# Nanobody design against a Psychrobacter HEPN domain-containing protein

Target, the HEPN domain-containing protein from Psychrobacter: MSVSNSDLEGAAARLFPQPEMIIDEATQRACVNRKYYITYHCLLSIIEEHFPSYDMSNEGMFGNTGSHNRVYLVFDDIYKNTKCKNAQRLSIKFTNFLSKRHKADYALNEDFSEFDYKQALKFAIDIPELADNIAEVQKQKAI

Starting nanobody, numbered sequentially along the chain: DVQLVESGGGLVQPGGSLRLSCAASESRFSLLPWAWYRQGPGEQRELVAVIFPSDSTLYADSVKGRFTISRDNAKNMVYLLMSNLRPEDTAVYYCNRFEGGPWGQGTQVTVSS

A model of the two together, with the target as the first chain:
């Protein structure tokens, strides 16, 4: 048995029911990790379903740049080819979210500030919303 | 593999300007994002700026409005124009493919009065 993106969202909601109320830094870092990966898998699903011409393997157009990095490169390429501003915004926001997650996961000797945490929580809301808008536009082109 | 040669650093007074250059030996140069990073004394390497294949850019908050990343695909060059430099900009500056690769030697920027 596998898990869906919806299952991952449900698990995060049970673990972190009021993320805005978390003040413990270690708990904040864990919350950012879970919300990042939910966002990452959401974007992979959007790419697979609505932009299947992108080969996300190491053999695709972006090569061995890293599976997470290829996500923002896809949306950057969508912007380059279609001038969809939401794709540009998504690429930039996801790049920032990836950096926040790296900091949360690995920069244990640096302060993960209230600003860092609030930004990460906002990315977790904004990025899926941008992705849904991009997918809706793409569906209309296919009809 | 990828070889990276940073240059253009030096000693400059606060408020001054410098232009950093990076020569990259990457055959897929125009298809990849390029970035500048910096590492201050006793600090971890931090992202300063990114330029994407679309020419979209991303800047660290601390350098927005003062630094400009650019590239020349014909020459495989990445640039960082730094203006209104501050002592806290003192660091070794590195270029690289965004989120990848081996590192070059870097170029030292020192801002002091």
């Amino acid at each position: 048995m596998s898990v869906s993106n919806s299952d991952l969202e449900g698990a995060a909601a049970r673990l972190f029911p009021q993320p805005e109320m978390i003040i413990d830094e270690a708990t904040q870092r864990a919350c950012v990790n879970r919300k990042y990966y939910i966002t990452y898998h959401c974007l992979l699903s959007i790419i697979e379903e609505h932009f299947p011409s992108y080969d996300m393997s190491n053999e695709g157009m972006f090569g061995n740049t890293g599976s997470h990095n290829r996500v923002y490169l896809v949306f950057d390429d969508i912007y380059k080819n279609t001038k969809c501003k939401n794709a540009q915004r998504l690429s930039i926001k996801f790049t920032n979210f990836l950096s926040k997650r790296h900091k949360a996961d690995y920069a244990l000797n640096e302060d993960f500030s209230e600003f860092d945490y609030k930004q990460a929580l906002k990315f977790a809301i904004d990025i899926p919303e941008l992705a849904d808008n991009i997918a809706e536009v793409q569906k209309q082109k296919a009809i | 593999d990828v070889q990276l040669v940073e240059s253009g650093g030096g000693l400059v007074q606060p408020g001054g300007s410098l232009r950093l250059s990076c020569a990259a030996s990457e055959s897929r140069f125009s298809l990849l994002p390029w970035a500048w990073y910096r590492q201050g004394p006793g600090e971890q390497r931090e992202l300063v700026a990114v330029i994407f294949p679309s020419d979209s850019t991303l800047y660290a908050d601390s350098v927005k409005g003062r630094f400009t990343i650019s590239r020349d695909n014909a020459k495989n060059m990445v640039y960082l124009l730094m203006s209104n430099l501050r002592p806290e900009d003192t660091a070794v500056y590195y270029c690289n493919r965004f989120e990848g690769g081996p590192w070059g030697q870097g170029t030292q920027v020192t801002v002091s009065s």

Every structure here, and every gain, loss or tie in binding, is a computed estimate and not a measurement.

## Round 1: S56→Q

With S56→Q in CDR2, the nanobody is expected to be a weaker binder than the starting design, our first incumbent. The serine rests against target Q88 and hydrogen-bonds to it. Glutamine can also form hydrogen bonds, but its longer reach may suit this spot poorly. The variant cannot be placed reliably on the target.

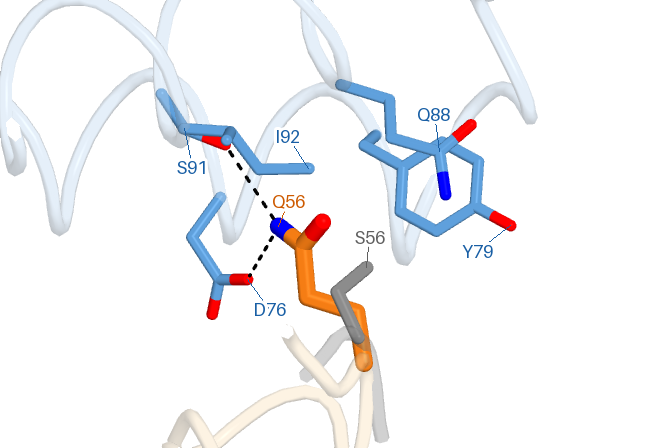
S56→Q near target Y79, Q88 and I92, with the old side chain gray, the new one orange and target residues blue. These views use one predicted model apiece and draw its polar contacts as dashes; the text goes by what most predictions agree on, which may be fewer bonds.

## Round 2: S56→A

The S56→A variant is also expected to bind more weakly. Alanine is nearly the size of serine but has no hydroxyl to offer target Q88. Losing that hydrogen bond is a plausible cause, although the modelled complex is too uncertain to confirm it.

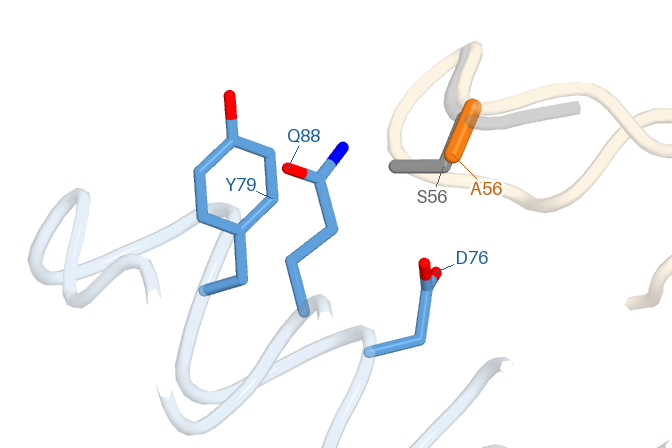
S56→A beside target D76, Y79 and Q88.

## Round 3: S56→T

For S56→T, the prediction is a weaker binder, again without a dependable pose. Threonine keeps the hydroxyl and adds a methyl branch. A hydroxyl is therefore not enough, and serine's compact shape probably matters too in meeting target Q88.

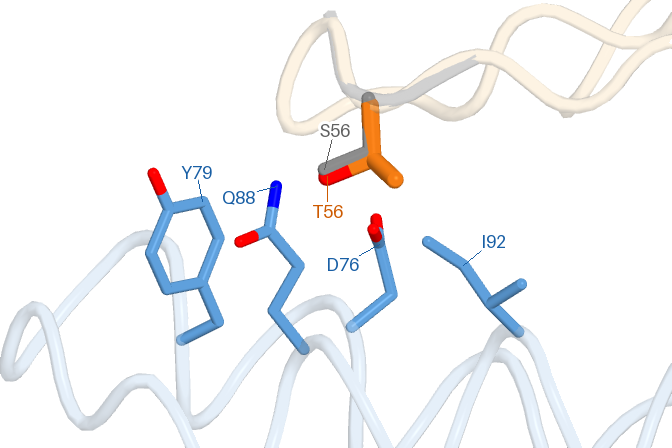
S56→T laid onto the incumbent's pose, near target Y79, Q88 and I92.

## Round 4: F52→G

F52→G, in CDR2, is expected to weaken binding. The phenylalanine ring lies against Y72, D76 and T95 on the target's helices. Glycine removes that packing surface and frees the backbone, either of which could explain why no convincing complex emerges.

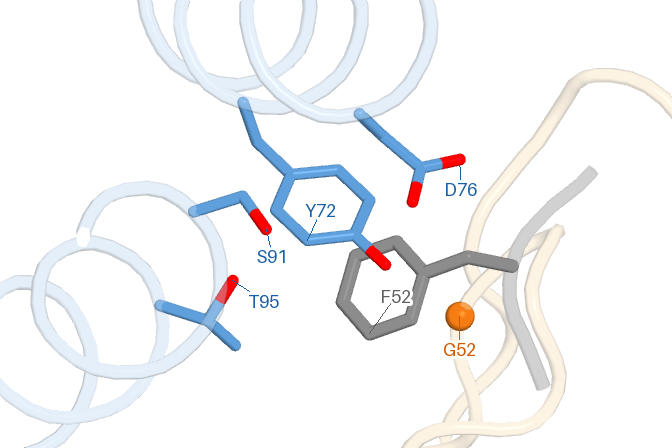
F52→G facing target Y72, D76 and T95.

## Round 5: L31→I/T57→F

Together, L31→I and T57→F give a weaker predicted binder. In the incumbent, L31 of CDR1 only grazes target F62, and T57 of CDR2 only grazes target I92. Such faint contacts do not explain why the variant's placement becomes uncertain, and neither mutation can be singled out.

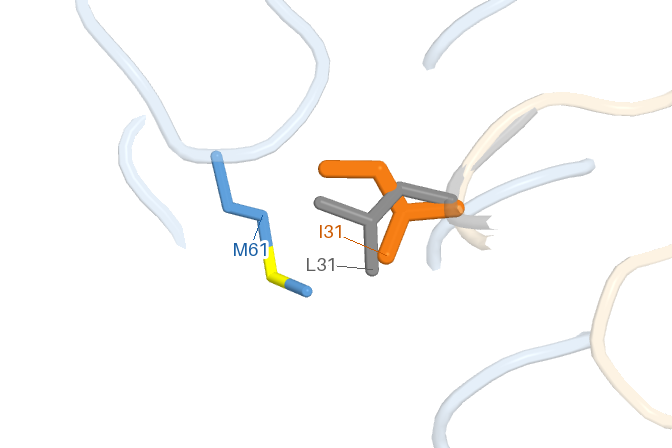
L31→I laid onto the incumbent's pose, beside target M61.

## Round 6: S56→G/L58→G

A weaker binder is expected from S56→G/L58→G. The pair removes the serine that bonds to target Q88 and a leucine that brushes target I92, T95 and N96. Two glycines may also loosen CDR2, but with no trustworthy pose these effects cannot be separated.

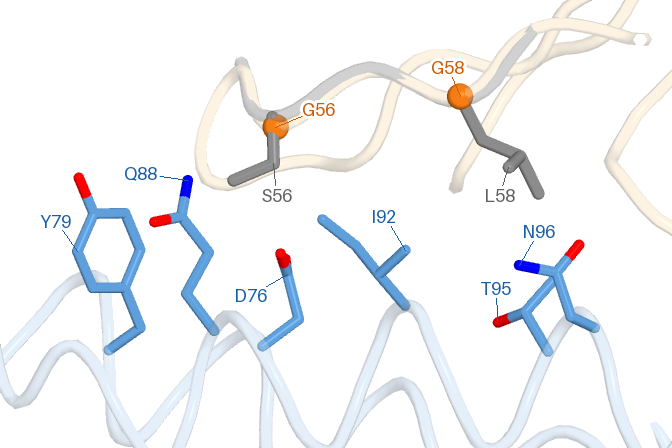
S56→G/L58→G laid onto the incumbent's pose, near target Q88, I92, T95 and N96.

## Round 7: P53→F

P53→F is expected to make the nanobody a weaker binder. This CDR2 proline sits against target L73 and restricts the loop's backbone. Phenylalanine is hydrophobic too, but its bulk or the lost rigidity may upset the fit, and the model finds no clear placement.

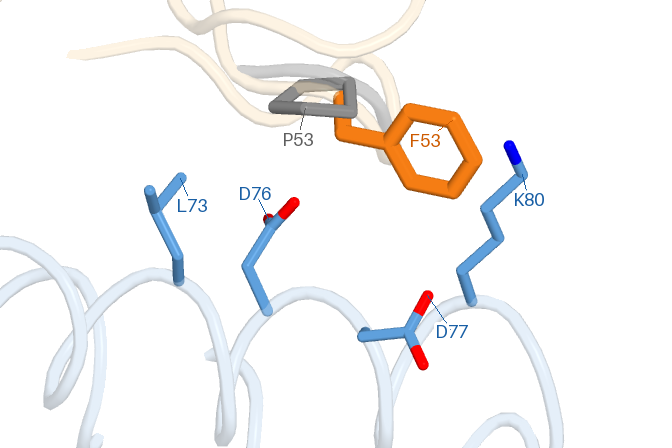
P53→F laid onto the incumbent's pose, near target L73, D76 and K80.

## Round 8: E99→Y

With E99→Y in CDR3, the design is expected to be a much stronger binder, and it becomes the incumbent. Glutamate and tyrosine both lie against target N69, so no new partner accounts for the gain. A neutral ring plausibly offers a broader packing surface and avoids the cost of partly burying a charge.

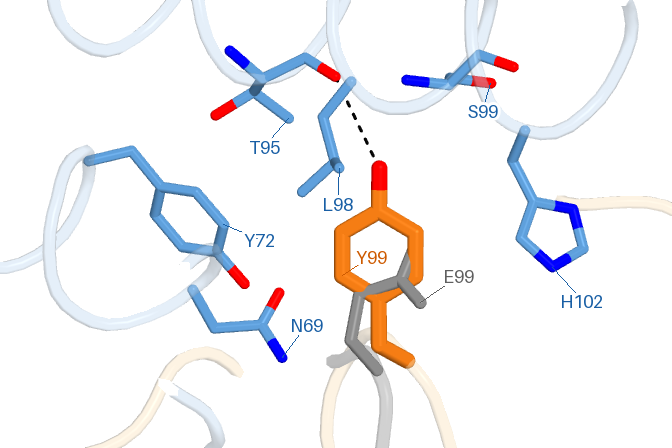
E99→Y among target N69, Y72, L98 and H102.

## Round 9: R28→N

Against the new incumbent, R28→N is expected to be a weaker binder. This CDR1 arginine hydrogen-bonds to the backbone of target G60 and M61 and leans on G63. Asparagine makes no lasting contact, probably because it is too short to reach that loop.

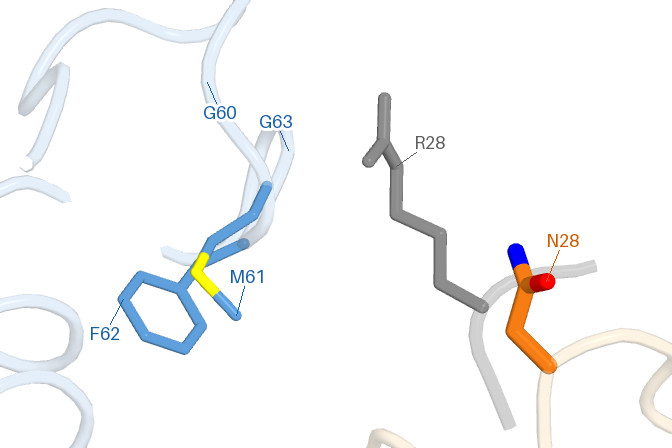
R28→N beside target G60, M61 and G63.

## Round 10: S54→T/S56→R

Predicted binding is much weaker after S54→T/S56→R. Binder S54 hydrogen-bonds to target D76 through both backbone and side chain and rests against Y79 and K80, while binder S56 bonds to target Q88. Enlarging both serines may crowd this polar patch. The pose becomes unreliable, and each mutation's share is unknown.

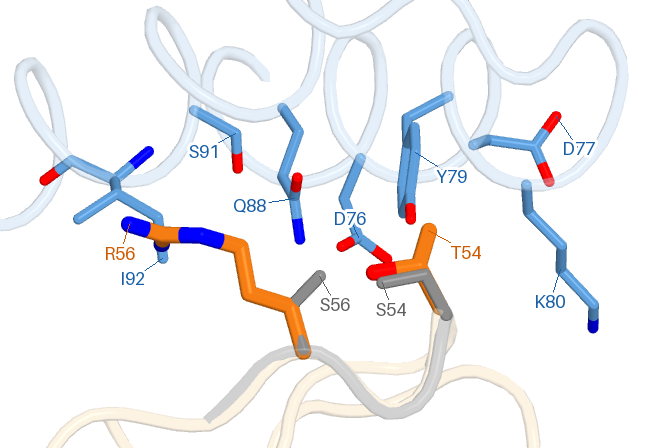
S54→T/S56→R laid onto the incumbent's pose, near target D76, Y79, K80 and Q88.

## Round 11: L31→R

L31→R yields what is expected to be a much weaker binder. In this incumbent the leucine lies against target M61, a natural hydrophobic pairing, whereas arginine finds no consistent partner. It also adds a positive charge near binder R28, which may be unfavorable in this version of CDR1.

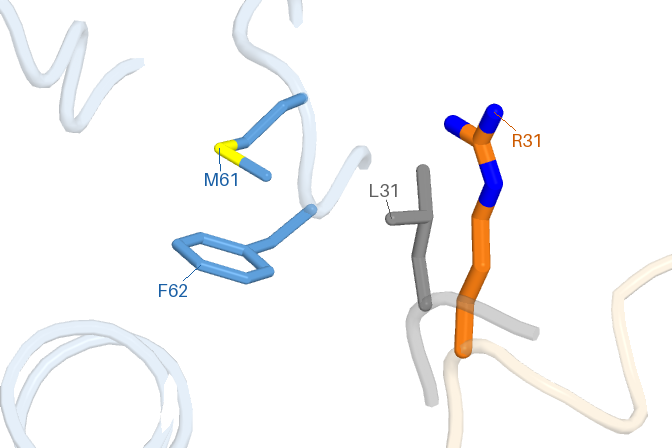
L31→R beside target M61 and F62.

## Round 12: L58→I/Y99→W

The L58→I/Y99→W variant is expected to bind about as well as the incumbent, which stays. Isoleucine settles against target I92 and T95, which leucine only brushed, and tryptophan keeps target N69 while adding T65. Meanwhile, binder F52 loses its contact with target I92. Gains and losses may cancel, so added contacts need not mean improvement.

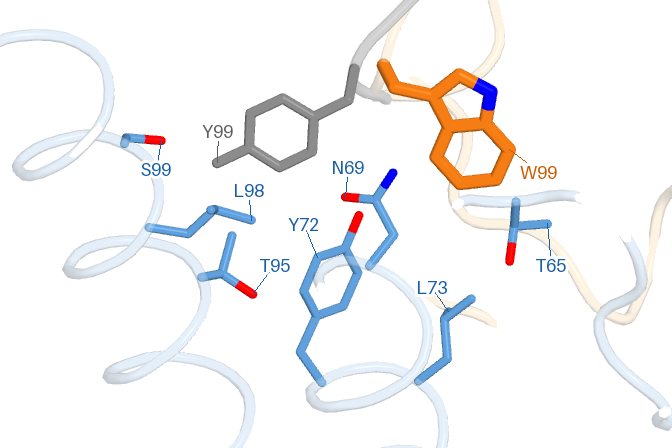
Y99→W near target T65, N69 and Y72.

## Round 13: F52→M/F98→G

Combining F52→M with F98→G gives a far weaker predicted binder. Both phenylalanines lay against target Y72 and T95. Methionine keeps target D76 and I92 and adds S91, while the CDR3 glycine merely skims target T95 and S99.

Binder P33 shifts from target L73 to T95, and binder Y99 gains a hydrogen bond to target N69. These changes apparently cannot replace the lost packing around target Y72, though neither mutation is isolated.

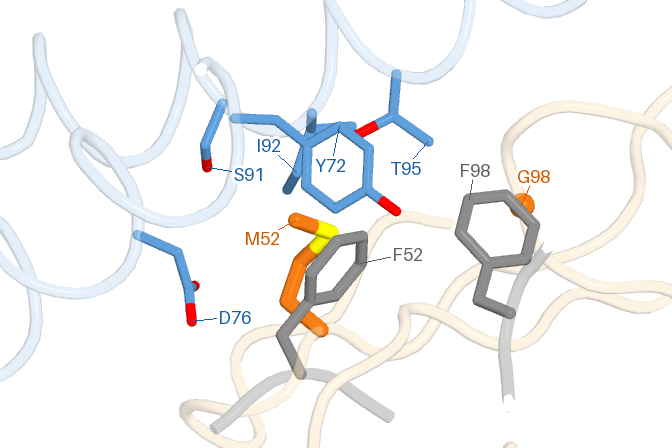
F52→M/F98→G facing target Y72, I92 and T95.

## Round 14: R28→N/F52→L

R28→N/F52→L is expected to be a stronger binder, and both mutations enter the incumbent. Asparagine again gives up the arginine's hydrogen bonds. Leucine keeps target Y72 and D76, exchanging I92 and T95 for S91. Binder S56 now touches target I92, framework D61 reaches target F115, and binder S54 loses target K80.

Since R28→N alone was unfavorable on the same background, the gain points to F52→L. A more compact hydrophobic side chain may let the nanobody sit better while still covering target Y72.

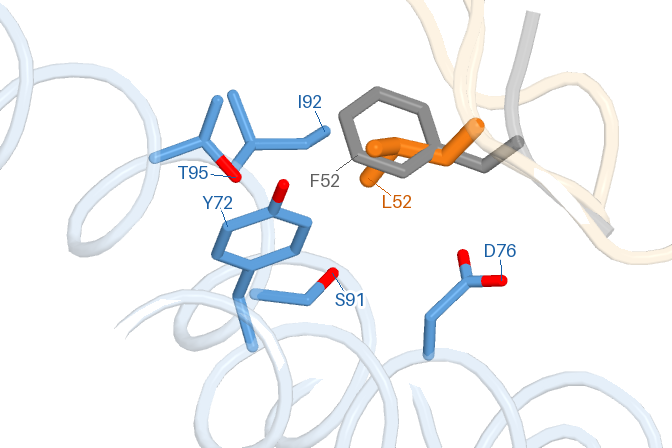
F52→L among target Y72, D76, S91 and I92.

## Round 15: Y99→R

A much weaker binder is expected from Y99→R. In this model of the incumbent, the tyrosine lies against target L98 and H102, and replacing it leaves no credible pose. Both glutamate and arginine fare worse than tyrosine here, suggesting a preference for a neutral ring over either charge.

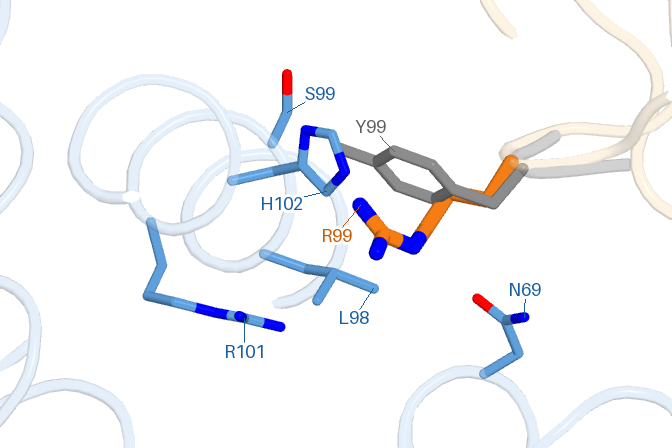
Y99→R laid onto the incumbent's pose, near target N69, L98 and H102.

## Round 16: L31→R

On the current background, L31→R is expected to give a stronger binder, and it is carried forward. The leucine now has no stable contact to lose, while arginine lightly touches target M61 and L73. Those slight contacts hardly explain the reversal from round 11. The removal of nearby binder R28 may help, but position 52 has changed too.

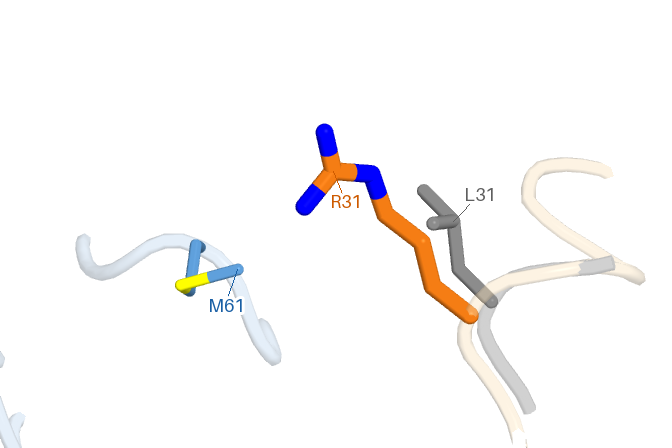
L31→R beside target M61.

## Round 17: S30→D/P33→A

With S30→D/P33→A in CDR1, expected binding is essentially unchanged, so the incumbent stays. Neither residue at position 30 engages the target steadily. Alanine keeps proline's contact with target Y72 but loses L73, and binder Y99 loses target T65 and N69.

In possible compensation, binder N28 hydrogen-bonds to the backbone of target M61, binder R31 settles against that methionine, and binder S54 regains target K80.

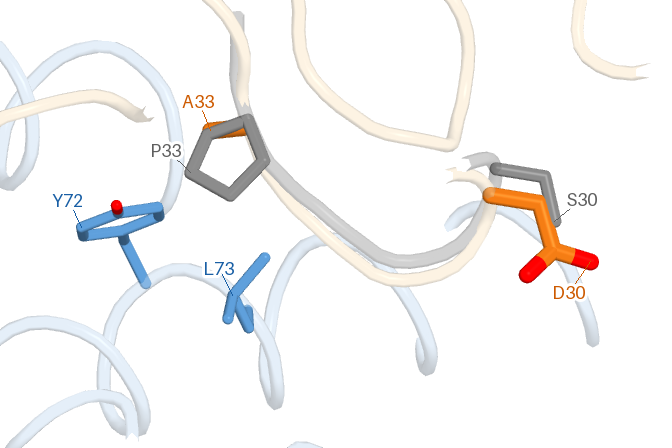
S30→D/P33→A, with target Y72 and L73.

## The final design

The best design is the incumbent from round 16, carrying R28→N/L31→R/F52→L/E99→Y. It is expected to be a much stronger binder than the start, and its interface is predicted with confidence.

Final sequence: DVQLVESGGGLVQPGGSLRLSCAASESNFSRLPWAWYRQGPGEQRELVAVILPSDSTLYADSVKGRFTISRDNAKNMVYLLMSNLRPEDTAVYYCNRFYGGPWGQGTQVTVSS

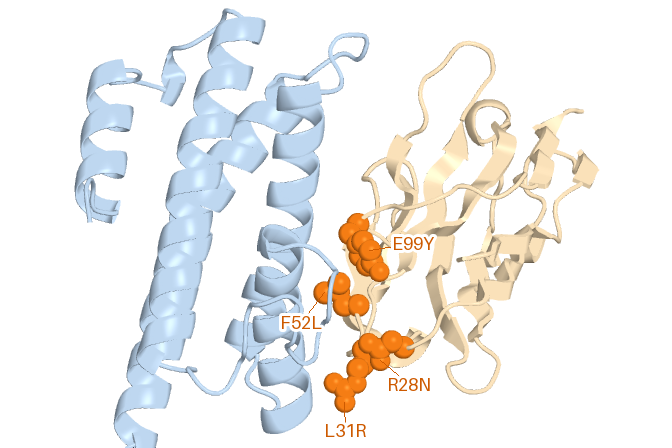
The final complex, with the target pale blue, the binder pale orange and side chains that differ from the start as orange spheres.

## What this target wants from a binder

The predictions favor hydrophobic cover over target Y72, L73 and T95, supplied by binder P33, L52, P53 and F98. Leucine is the preferred residue tried at 52, while glycine there and phenylalanine at 53 are disfavored. Alanine at 33 is tolerated alongside S30→D.

Beside this patch, the models favor small polar side chains, with binder S54 bonding to target D76 and binder S56 to target Q88. Every variant that replaces S56 is predicted to bind more weakly, even with threonine. Binder L58 adds packing against target T95 and N96, and framework Q44 and D61 touch target E110 and F115, respectively.

At binder position 99, near target T65 and N69, the predictions favor a neutral aromatic residue: tyrosine, or possibly tryptophan. Charged side chains there are best avoided, as are glycines in place of packing residues. In CDR1 the preference depends on context, with arginine at 31 favored only once R28→N/F52→L is in place.